User: A tryptophan on a strand of the arginine repressor from Enterobacterales marks the site for this nanobody. What surrounds it?

Target sequence: MRISRLSSEKEQRQLELCQQLISHKSYHSQEQLRCDLKQHGFEAISQSTVSRLLKLLGVIKLRNAKGQKIYALSPLSLPKPNAARSVSEMVISVEHNSEFVMVHTVAGYGKAIAKILDHHAMAEILGVVAGSSVVWIAPREIRKTAQVHSRIVRVLGLT

Starting nanobody: QVQLQESGGGLVQAGGSLRLSCAASGSDGIIQLGGWYRQAPGKQREFVAISIGDGTRYAGSVKGRFTISRDNAKNTVYLQMNSLEPEDTAVYYCNVYIDDQRYWGQGTQVTVSA

Modelled complex:
């Protein structure tokens, strides 16, 4: 009984650290990740524990342009009830001019916002470009830029 | 520091063709949005074409005659202008999005004589 609660608390801290490491650093093997987890206070952590943490986080394996395996974490690839709302709280403003809608975000959230917009598959959008702190949305028809702006505000839950 | 170099303008007879180029230098990034705008004397600057992602959009007055393209290896945006008419006479400005910022070219004169 008490052992289960203790393991759950330790596993939660391991999960949080693992998520932080993958968010900020590229890993090409589970051993590289395990070594960093050990250096951050989990000296006895096993490969089986790392594998379980990766499954719990929904980490996927990808190959980059050099052919290397990388581990990726994305809140948008596994939509959760609160994930989109949490990311949209990082929206500073949604503006438009005569040609574009612009979403300004806290630095690092531009691509996450773009993924949310892509998931809604809005036919009135010609294209989206995301930087670190700004997302540019080109309407298919310039005359409908204000309507696209209103739609984006609603999609991001800002109404 | 990003610098844009526009080229390809000039004087051409009606019915002729020109190709405008806008090359970005001073960045390791790739152009993610490229566009062309123009301003005739006494008129407001107007949209001509954009390329964003896999999509392109043209002003109605140039659709079918002008083609925008990008070459990411050269960090260059092009505007191929065919079947030119005197009404196309203007200063043409490129606009690109690269390194999380938008940049404007200095403008290239295109003059189409009758």
């Amino acid at each position: 009984m008490r052992i289960s609660r203790l393991s759950s608390e330790k596993e939660q801290r391991q999960l949080e650290l693992c998520q932080q490491l993958i968010s900020h650093k590229s890993y090409h093997s589970q051993e590289q990740l395990r070594c960093d987890l050990k250096q951050h206070g989990f000296e006895a952590i096993s490969q089986s524990t790392v594998s379980r943490l990766l499954k719990l986080l929904g980490v996927i394996k990808l190959r980059n342009a050099k052919g290397q395996k990388i581990y990726a974490l994305s809140p948008l690839s596994l939509p959760k009830p609160n994930a989109a709302r949490s990311v949209s709280e990082m929206v500073i403003s949604v503006e438009h001019n005569s040609e574009f809608v612009m979403v300004h975000t806290v630095a690092g959230y531009g691509k996450a916002i773009a993924k949310i917009l892509d998931h809604h598959a809005m036919a009135e959008i010609l294209g989206v470009v995301a930087g670190s702190s700004v997302v540019w949305i080109a309407p298919r028809e310039i005359r409908k830029t204000a309507q696209v702006h209103s739609r984006i505000v609603r999609v991001l839950g800002l109404t | 520091q990003v610098q844009l170099q526009e080229s390809g303008g000039g004087l051409v007879q009606a019915g002729g063709s020109l190709r405008l180029s806008c090359a970005a230098s001073g960045s390791d990034g790739i152009i993610q949005l490229g566009g062309w705008y123009r301003q005739a004397p006494g008129k407001q600057r107007e949209f001509v074409a954009i390329s964003i992602g896999d999509g392109t959009r043209y002003a109605g007055s140039v659709k079918g005659r002008f083609t925008i393209s990008r070459d990411n290896a050269k960090n260059t945006v092009y505007l191929q202008m065919n079947s030119l008419e005197p009404e196309d006479t203007a200063v043409y400005y490129c606009n690109v999005y690269i390194d999380d910022q938008r940049y404007w070219g200095q403008g290239t004169q295109v003059t189409v004589s009758a």

Expert: That is the target's Trp136. The site also includes a largely nonpolar strand from Leu126 to Ala130, a loop from Gly131 to Ser133, and Glu99, Phe100 and Ile142. Numbering is sequential along each chain, not by an antibody scheme. Every structure and outcome here is computed, not measured.

User: With binder Gln32 to Trp and Arg57 to Val, is predicted binding tighter or looser?

Expert: Much looser, and the mutant has no reliable pose. In the parent sequence, Gln32 rests against target Val129, while Arg57 lies along target Leu126 and Ile142 and hydrogen bonds to the Pro139 backbone. Valine cannot make that bond and tryptophan may crowd Val129, but their effects are not separated.

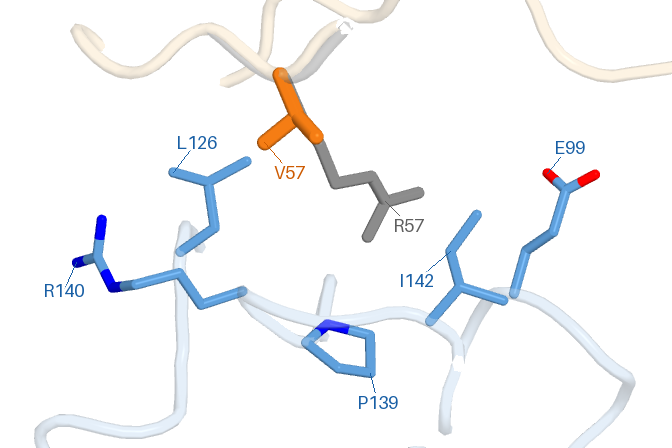
Binder Arg57 to Val near target Leu126, Pro139 and Ile142, with the old side chain gray, the new one orange and target residues blue. The close-ups each come from a single predicted structure, whose polar contacts are dashed; some don't hold up in repeat predictions, and the text doesn't count them.

User: Do Thr56 to Val, Arg57 to Lys and Tyr97 to Glu weaken or strengthen the modelled association?

Expert: They weaken it greatly, leaving the placement uncertain. Thr56 only grazes target Leu126. Lysine keeps the charge of Arg57 but lacks its flat guanidinium group, and glutamate brings a charge to where Tyr97 covers target Val129 and Trp136. Either could be costly.

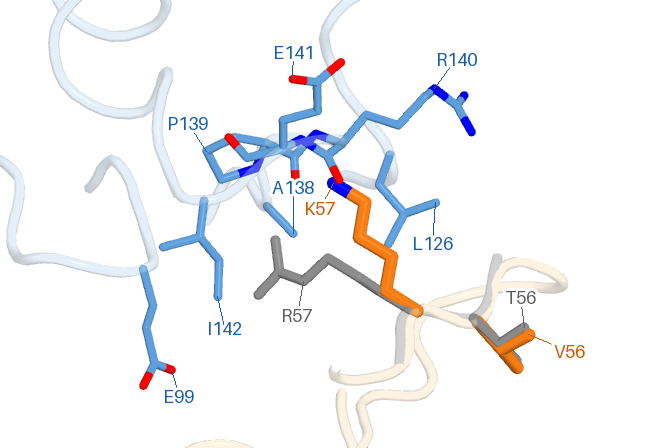
Arg57 to Lys and Thr56 to Val, with target Leu126, Pro139 and Ile142.

User: What is the expected binding outcome of Gly53 to Asn?

Expert: Probably much diminished binding, with no settled pose. Gly53 has no steady contact with the target, so lost contacts do not explain it. A side chain may be hard to fit into this CDR2 position with its present neighbors.

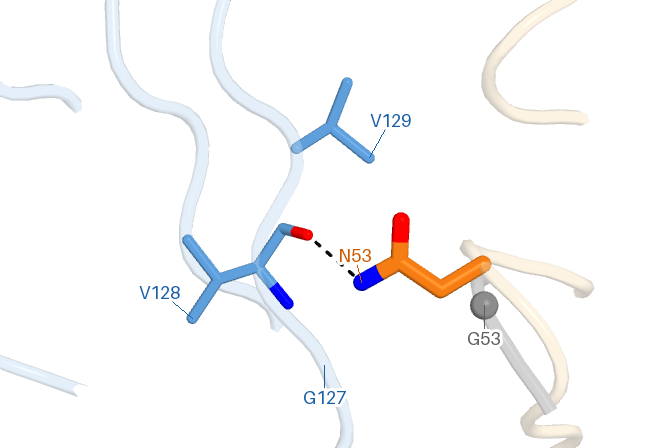
Gly53 to Asn, with target Gly127, Val128 and Val129.

User: Do Thr56 to Gln, Arg57 to Met and Tyr97 to Ile compromise predicted binding?

Expert: Yes, severely, and no clear binding mode emerges. Methionine is long and nonpolar enough to suit target Leu126 and Ile142, but cannot reproduce arginine's bond to Pro139. Isoleucine also removes the ring beside target Trp136, so no single mutation can be blamed.

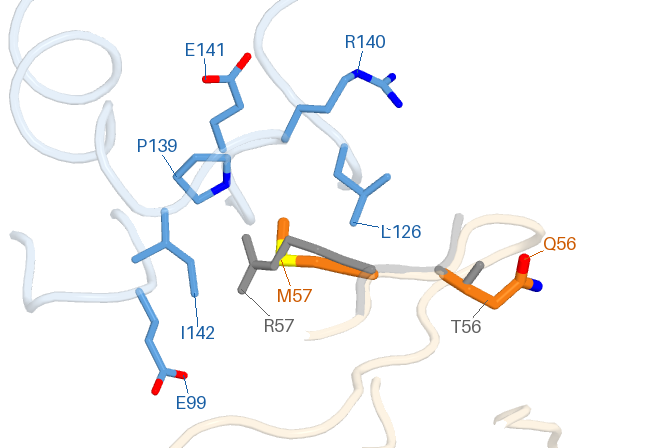
Arg57 to Met and Thr56 to Gln, with target Leu126, Pro139 and Ile142.

User: Does Arg57 to Tyr reduce the predicted affinity?

Expert: Yes, it seems to fall sharply, and the pose becomes unreliable. This mutant isolates position 57. I infer that arginine suits it by laying a flexible chain over target Leu126 and Ile142 while its tip reaches the Pro139 backbone, a combination a rigid ring may not manage.

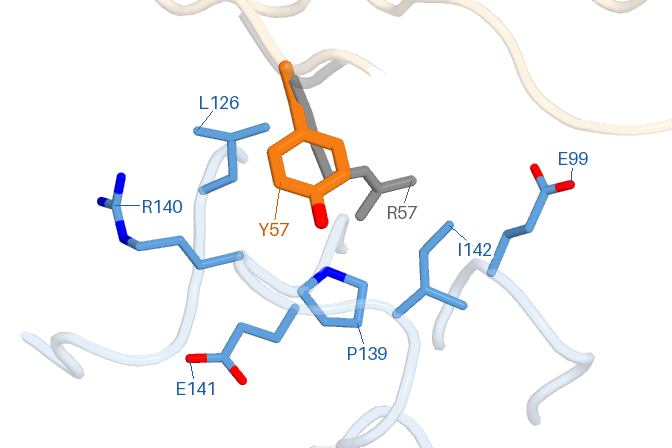
Arg57 to Tyr, with target Leu126, Pro139 and Ile142.

User: Report the expected outcome of Tyr97 to Pro relative to the parent sequence.

Expert: Likely improved binding. Proline keeps the contact with target Trp136 and gives up Val129. Further along CDR3, binder Asp100 leaves target Gly131 and hydrogen bonds to the side chain and backbone of Ser133, while binder Asp99 bonds to the Ser132 backbone. Removing the bulky ring may let CDR3 settle against the target's serine loop. This mutant becomes the parent sequence.

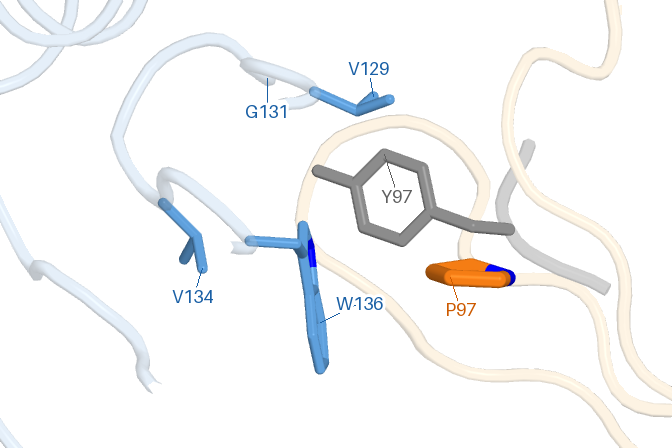
Tyr97 to Pro, with target Val129, Gly131 and Trp136.

User: With Gln32 to Gly, Pro97 to Tyr and Asp100 to Asn, is modelled binding tighter or looser?

Expert: Far looser, without a dependable pose. Restoring tyrosine undoes the previous gain, and glycine removes the side chain lying on target Val129. Binder Asp100 accepts hydrogen bonds along the backbone from target Ser132 to Val134, a role neutral asparagine may fill less well.

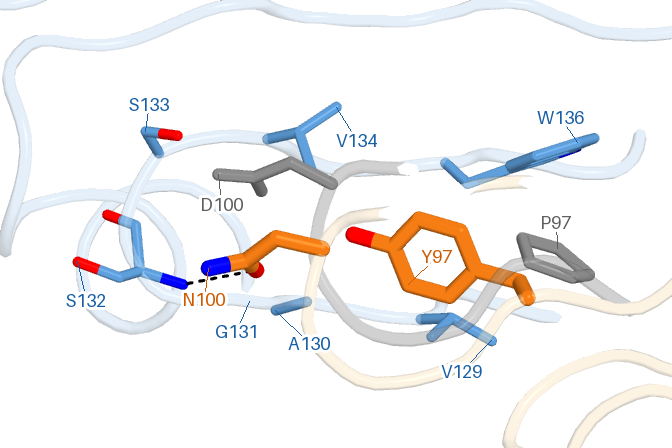
Asp100 to Asn and Pro97 to Tyr, with target Ser132, Ser133, Val134 and Trp136.

User: Does Pro97 to Gln weaken or strengthen the predicted association?

Expert: It weakens it greatly, and the binder's position is left unresolved. Pro97 sits against target Trp136 and restricts the binder's backbone. In this parent sequence, that restraint may help hold CDR3 in shape.

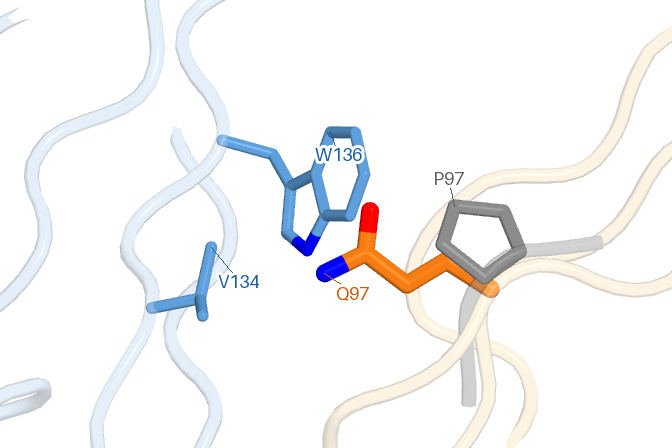
Pro97 to Gln, with target Val134 and Trp136.

User: What is the expected outcome of Gln32 to Gly, Gly53 to Asn and Asp54 to Arg?

Expert: Probably improved binding. Gly32 only brushes target Val129, while Asn53 gains a hydrogen bond to the target's Val128 backbone. Position 54 has no steady contact before or after. Asn53 fared badly alone in the starting nanobody, so context matters: trimming Gln32 may make room for it, though Arg54 and Pro97 also differ. All three mutations join the parent sequence.

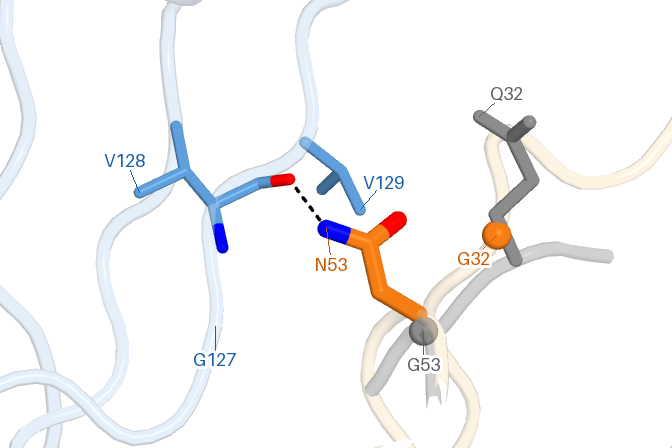
Gly53 to Asn and Gln32 to Gly, with target Gly127, Val128 and Val129.

User: Does Ile52 to Trp compromise predicted binding?

Expert: Yes, badly, with no trustworthy pose. Ile52 nestles against the target strand from Leu126 to Val129 and against Ala138. Target Gly127 has no side chain, which presumably leaves a shallow hollow that fits isoleucine but not a large indole ring.

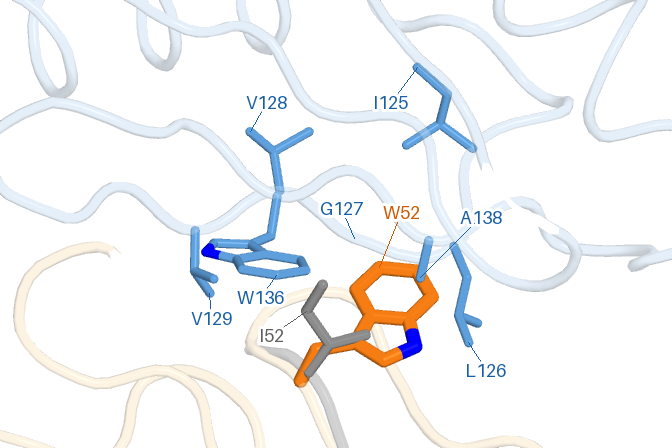
Ile52 to Trp, with target Leu126, Gly127, Val129 and Ala138.

User: Do Thr56 to Gln, Asp99 to Leu and Arg102 to Leu reduce the expected affinity?

Expert: Yes, it seems to drop steeply, and the docking is uncertain. Binder Asp99 hydrogen bonds to target Ser132 and, through its own backbone, to Trp136. Binder Arg102 lies on target Phe100 and Trp136 and forms a salt bridge with Glu99. Leucines cannot supply those polar side-chain interactions, which plausibly matters more than the change at peripheral Thr56.

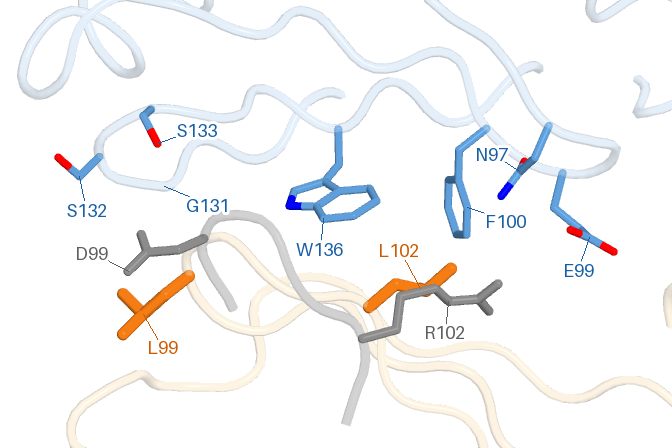
Arg102 to Leu and Asp99 to Leu, with target Glu99, Phe100, Ser132 and Trp136.

User: Report the expected outcome of Gly55 to Tyr with Asp100 to Tyr.

Expert: Likely much impaired binding, with no well-defined pose. Binder Asp100 now bonds to target Ser133 and touches Val134, where a ring may be too large. Gly55 just skims target Leu126, but replacing it could distort the CDR2 turn.

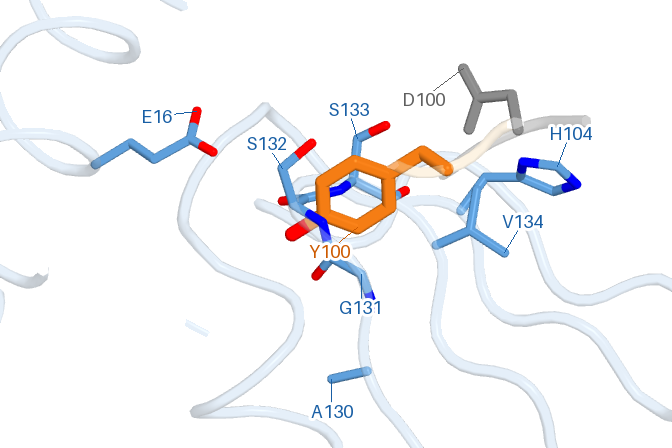
Asp100 to Tyr, with target Gly131, Ser133 and Val134.

User: With Gly32 to Asn, Ile52 to Glu and Asp100 to Glu, is predicted binding tighter or looser?

Expert: Much looser, and no convincing complex emerges. Glu52 would bury a charge against the target's nonpolar strand, Asn32 may crowd the space near target Val129, and binder Glu100 may overshoot target Ser133. Any of these could contribute.

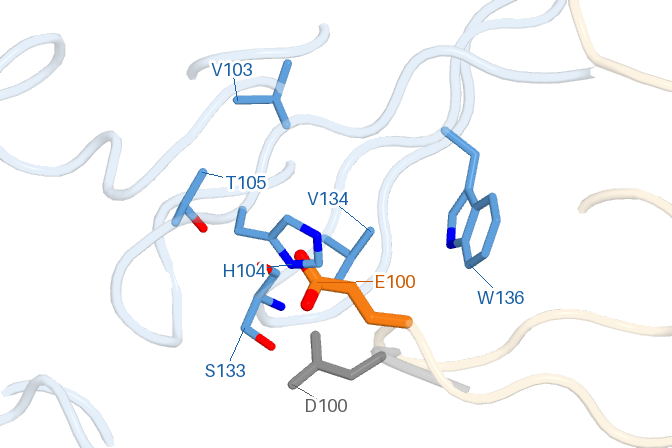
Asp100 to Glu, with target Ser133, Val134 and Trp136.

User: Do Asp28 to Asn, Leu33 to Gly and Ile50 to Gly weaken or strengthen the modelled association?

Expert: They weaken it greatly, leaving the pose in doubt. Asp28 has no steady target contact, but Leu33 and Ile50 both press on target Phe100, and Leu33 also reaches Val129. Glycines strip away that nonpolar cover and may loosen the nanobody's own fold.

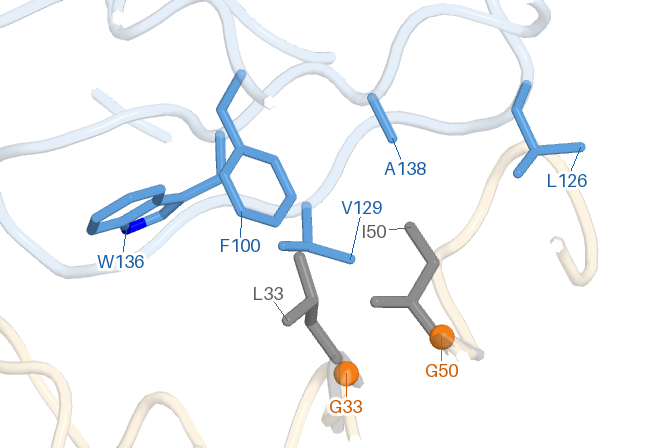
Leu33 to Gly and Ile50 to Gly, with target Phe100, Leu126 and Val129.

User: What is the expected outcome of Gly32 to Glu, Asp100 to Leu and Arg102 to Lys?

Expert: Probably much diminished binding, with no reliable placement. Leucine cannot bond to target Ser133, and Glu32 puts a charge near target Val129. Lysine could still pair with target Glu99, but lacks arginine's flat face for the rings of Phe100 and Trp136. Their individual costs are unknown.

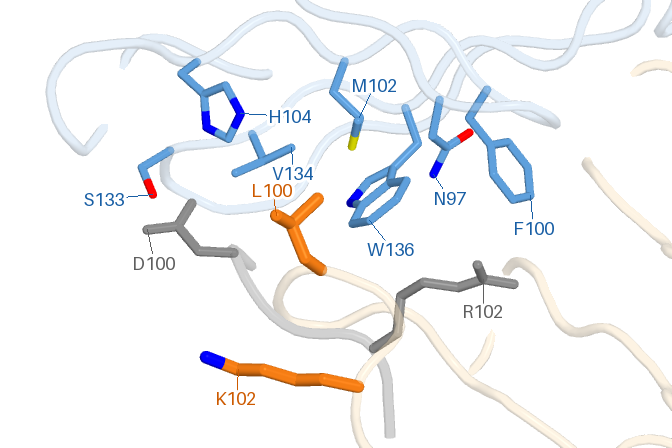
Asp100 to Leu and Arg102 to Lys, with target Phe100, Ser133 and Trp136.

User: Do Gly29 to Ser and Pro97 to Gln compromise predicted binding?

Expert: No, they are predicted to improve it. Gln97 lies on target Trp136 as proline does, and position 29 still has no steady contact. Elsewhere, binder Arg54 gains a salt bridge with target Asp118, Ile50 reaches Leu126, and Asn53 meets Val129. Binder Asp99 loses its bond to the Ser132 backbone, and Arg102 its salt bridge with Glu99.

Gln97 fared badly in an earlier parent sequence, so Ser29 or the changes at 32, 53 and 54 may be what accommodates it. Both mutations are carried forward.

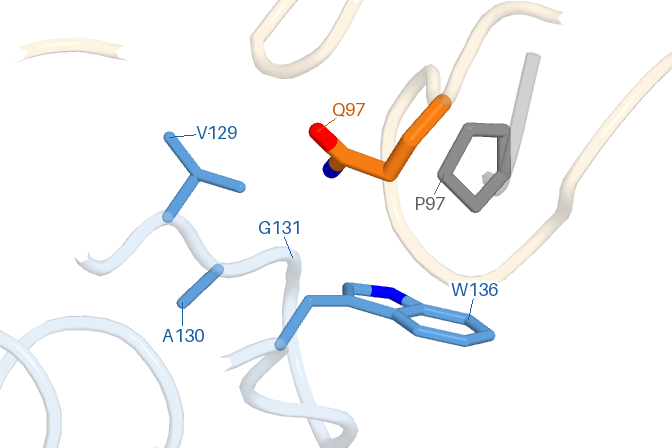
Pro97 to Gln, with target Val129, Gly131 and Trp136.

User: Do Asp100 to Asn and Arg102 to Gln reduce the predicted affinity?

Expert: Yes, it seems to decrease greatly, although the mutant keeps a defined pose. Binder Asn100 retains the backbone bonds from target Ser132 to Val134 and adds one to the Ser132 side chain, but leaves Gly131. Gln102 keeps target Trp136 and loses Phe100. Reduced aromatic contact or weaker, uncharged hydrogen bonds could explain the drop.

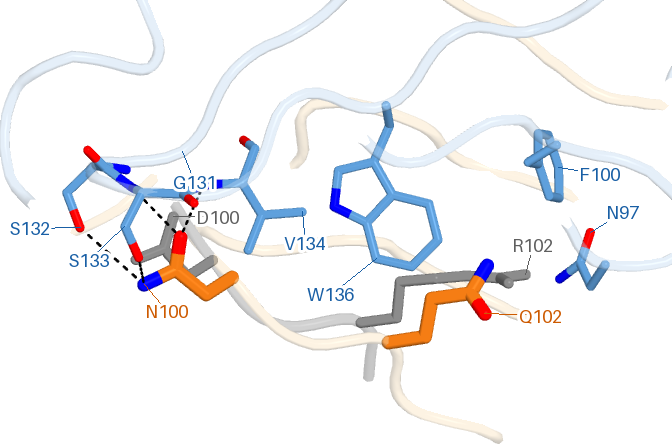
Asp100 to Asn and Arg102 to Gln, with target Phe100, Ser132, Ser133 and Trp136.

User: Which design is best overall, and what does this target want?

Expert: The best carries Gly29 to Ser, Gln32 to Gly, Gly53 to Asn, Asp54 to Arg and Tyr97 to Gln. It is predicted to bind far better than the start, with a confidently modelled interface.

Best design: QVQLQESGGGLVQAGGSLRLSCAASGSDSIIGLGGWYRQAPGKQREFVAISINRGTRYAGSVKGRFTISRDNAKNTVYLQMNSLEPEDTAVYYCNVQIDDQRYWGQGTQVTVSA

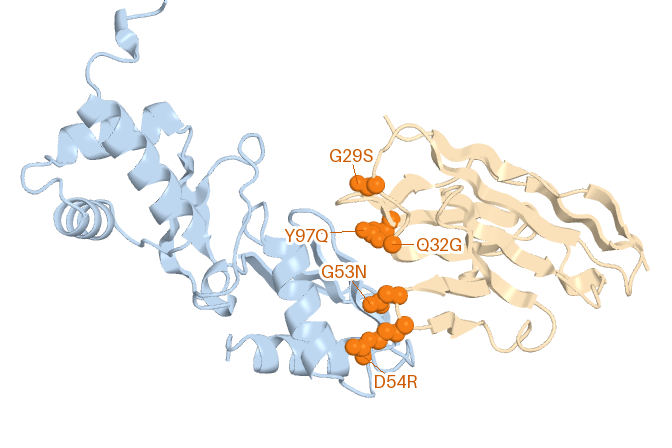
The whole final complex, with the target pale blue, the binder pale orange and side chains that differ from the start as orange spheres.

The predictions favor a nonpolar center of medium-sized side chains: binder Ile52 on the target strand from Leu126 to Val129, with Leu33 and Ile50 on Phe100. Beside target Trp136, binder position 97 favors proline or glutamine over tyrosine, depending on context, and Arg102 spans the target's Trp136 and Phe100.

Polar contacts ring that center. Binder Arg57 bonds to the target's Pro139 backbone, Asp100 grips the serine loop, and Tyr37 bonds to Glu99. Asn53, accompanied by Gly32, bonds to the Val128 backbone and joins Arg54 at target Asp118.

The predictions argue against bulk at 52 and against replacing Arg57. On the weaker evidence of combined mutations, they also disfavor charge at 52, glycines at 33 and 50, and replacing Asp100 or Arg102. Avoid judging Asn53 or Gln97 apart from the surrounding sequence, since each appears in both a worse mutant and a better one.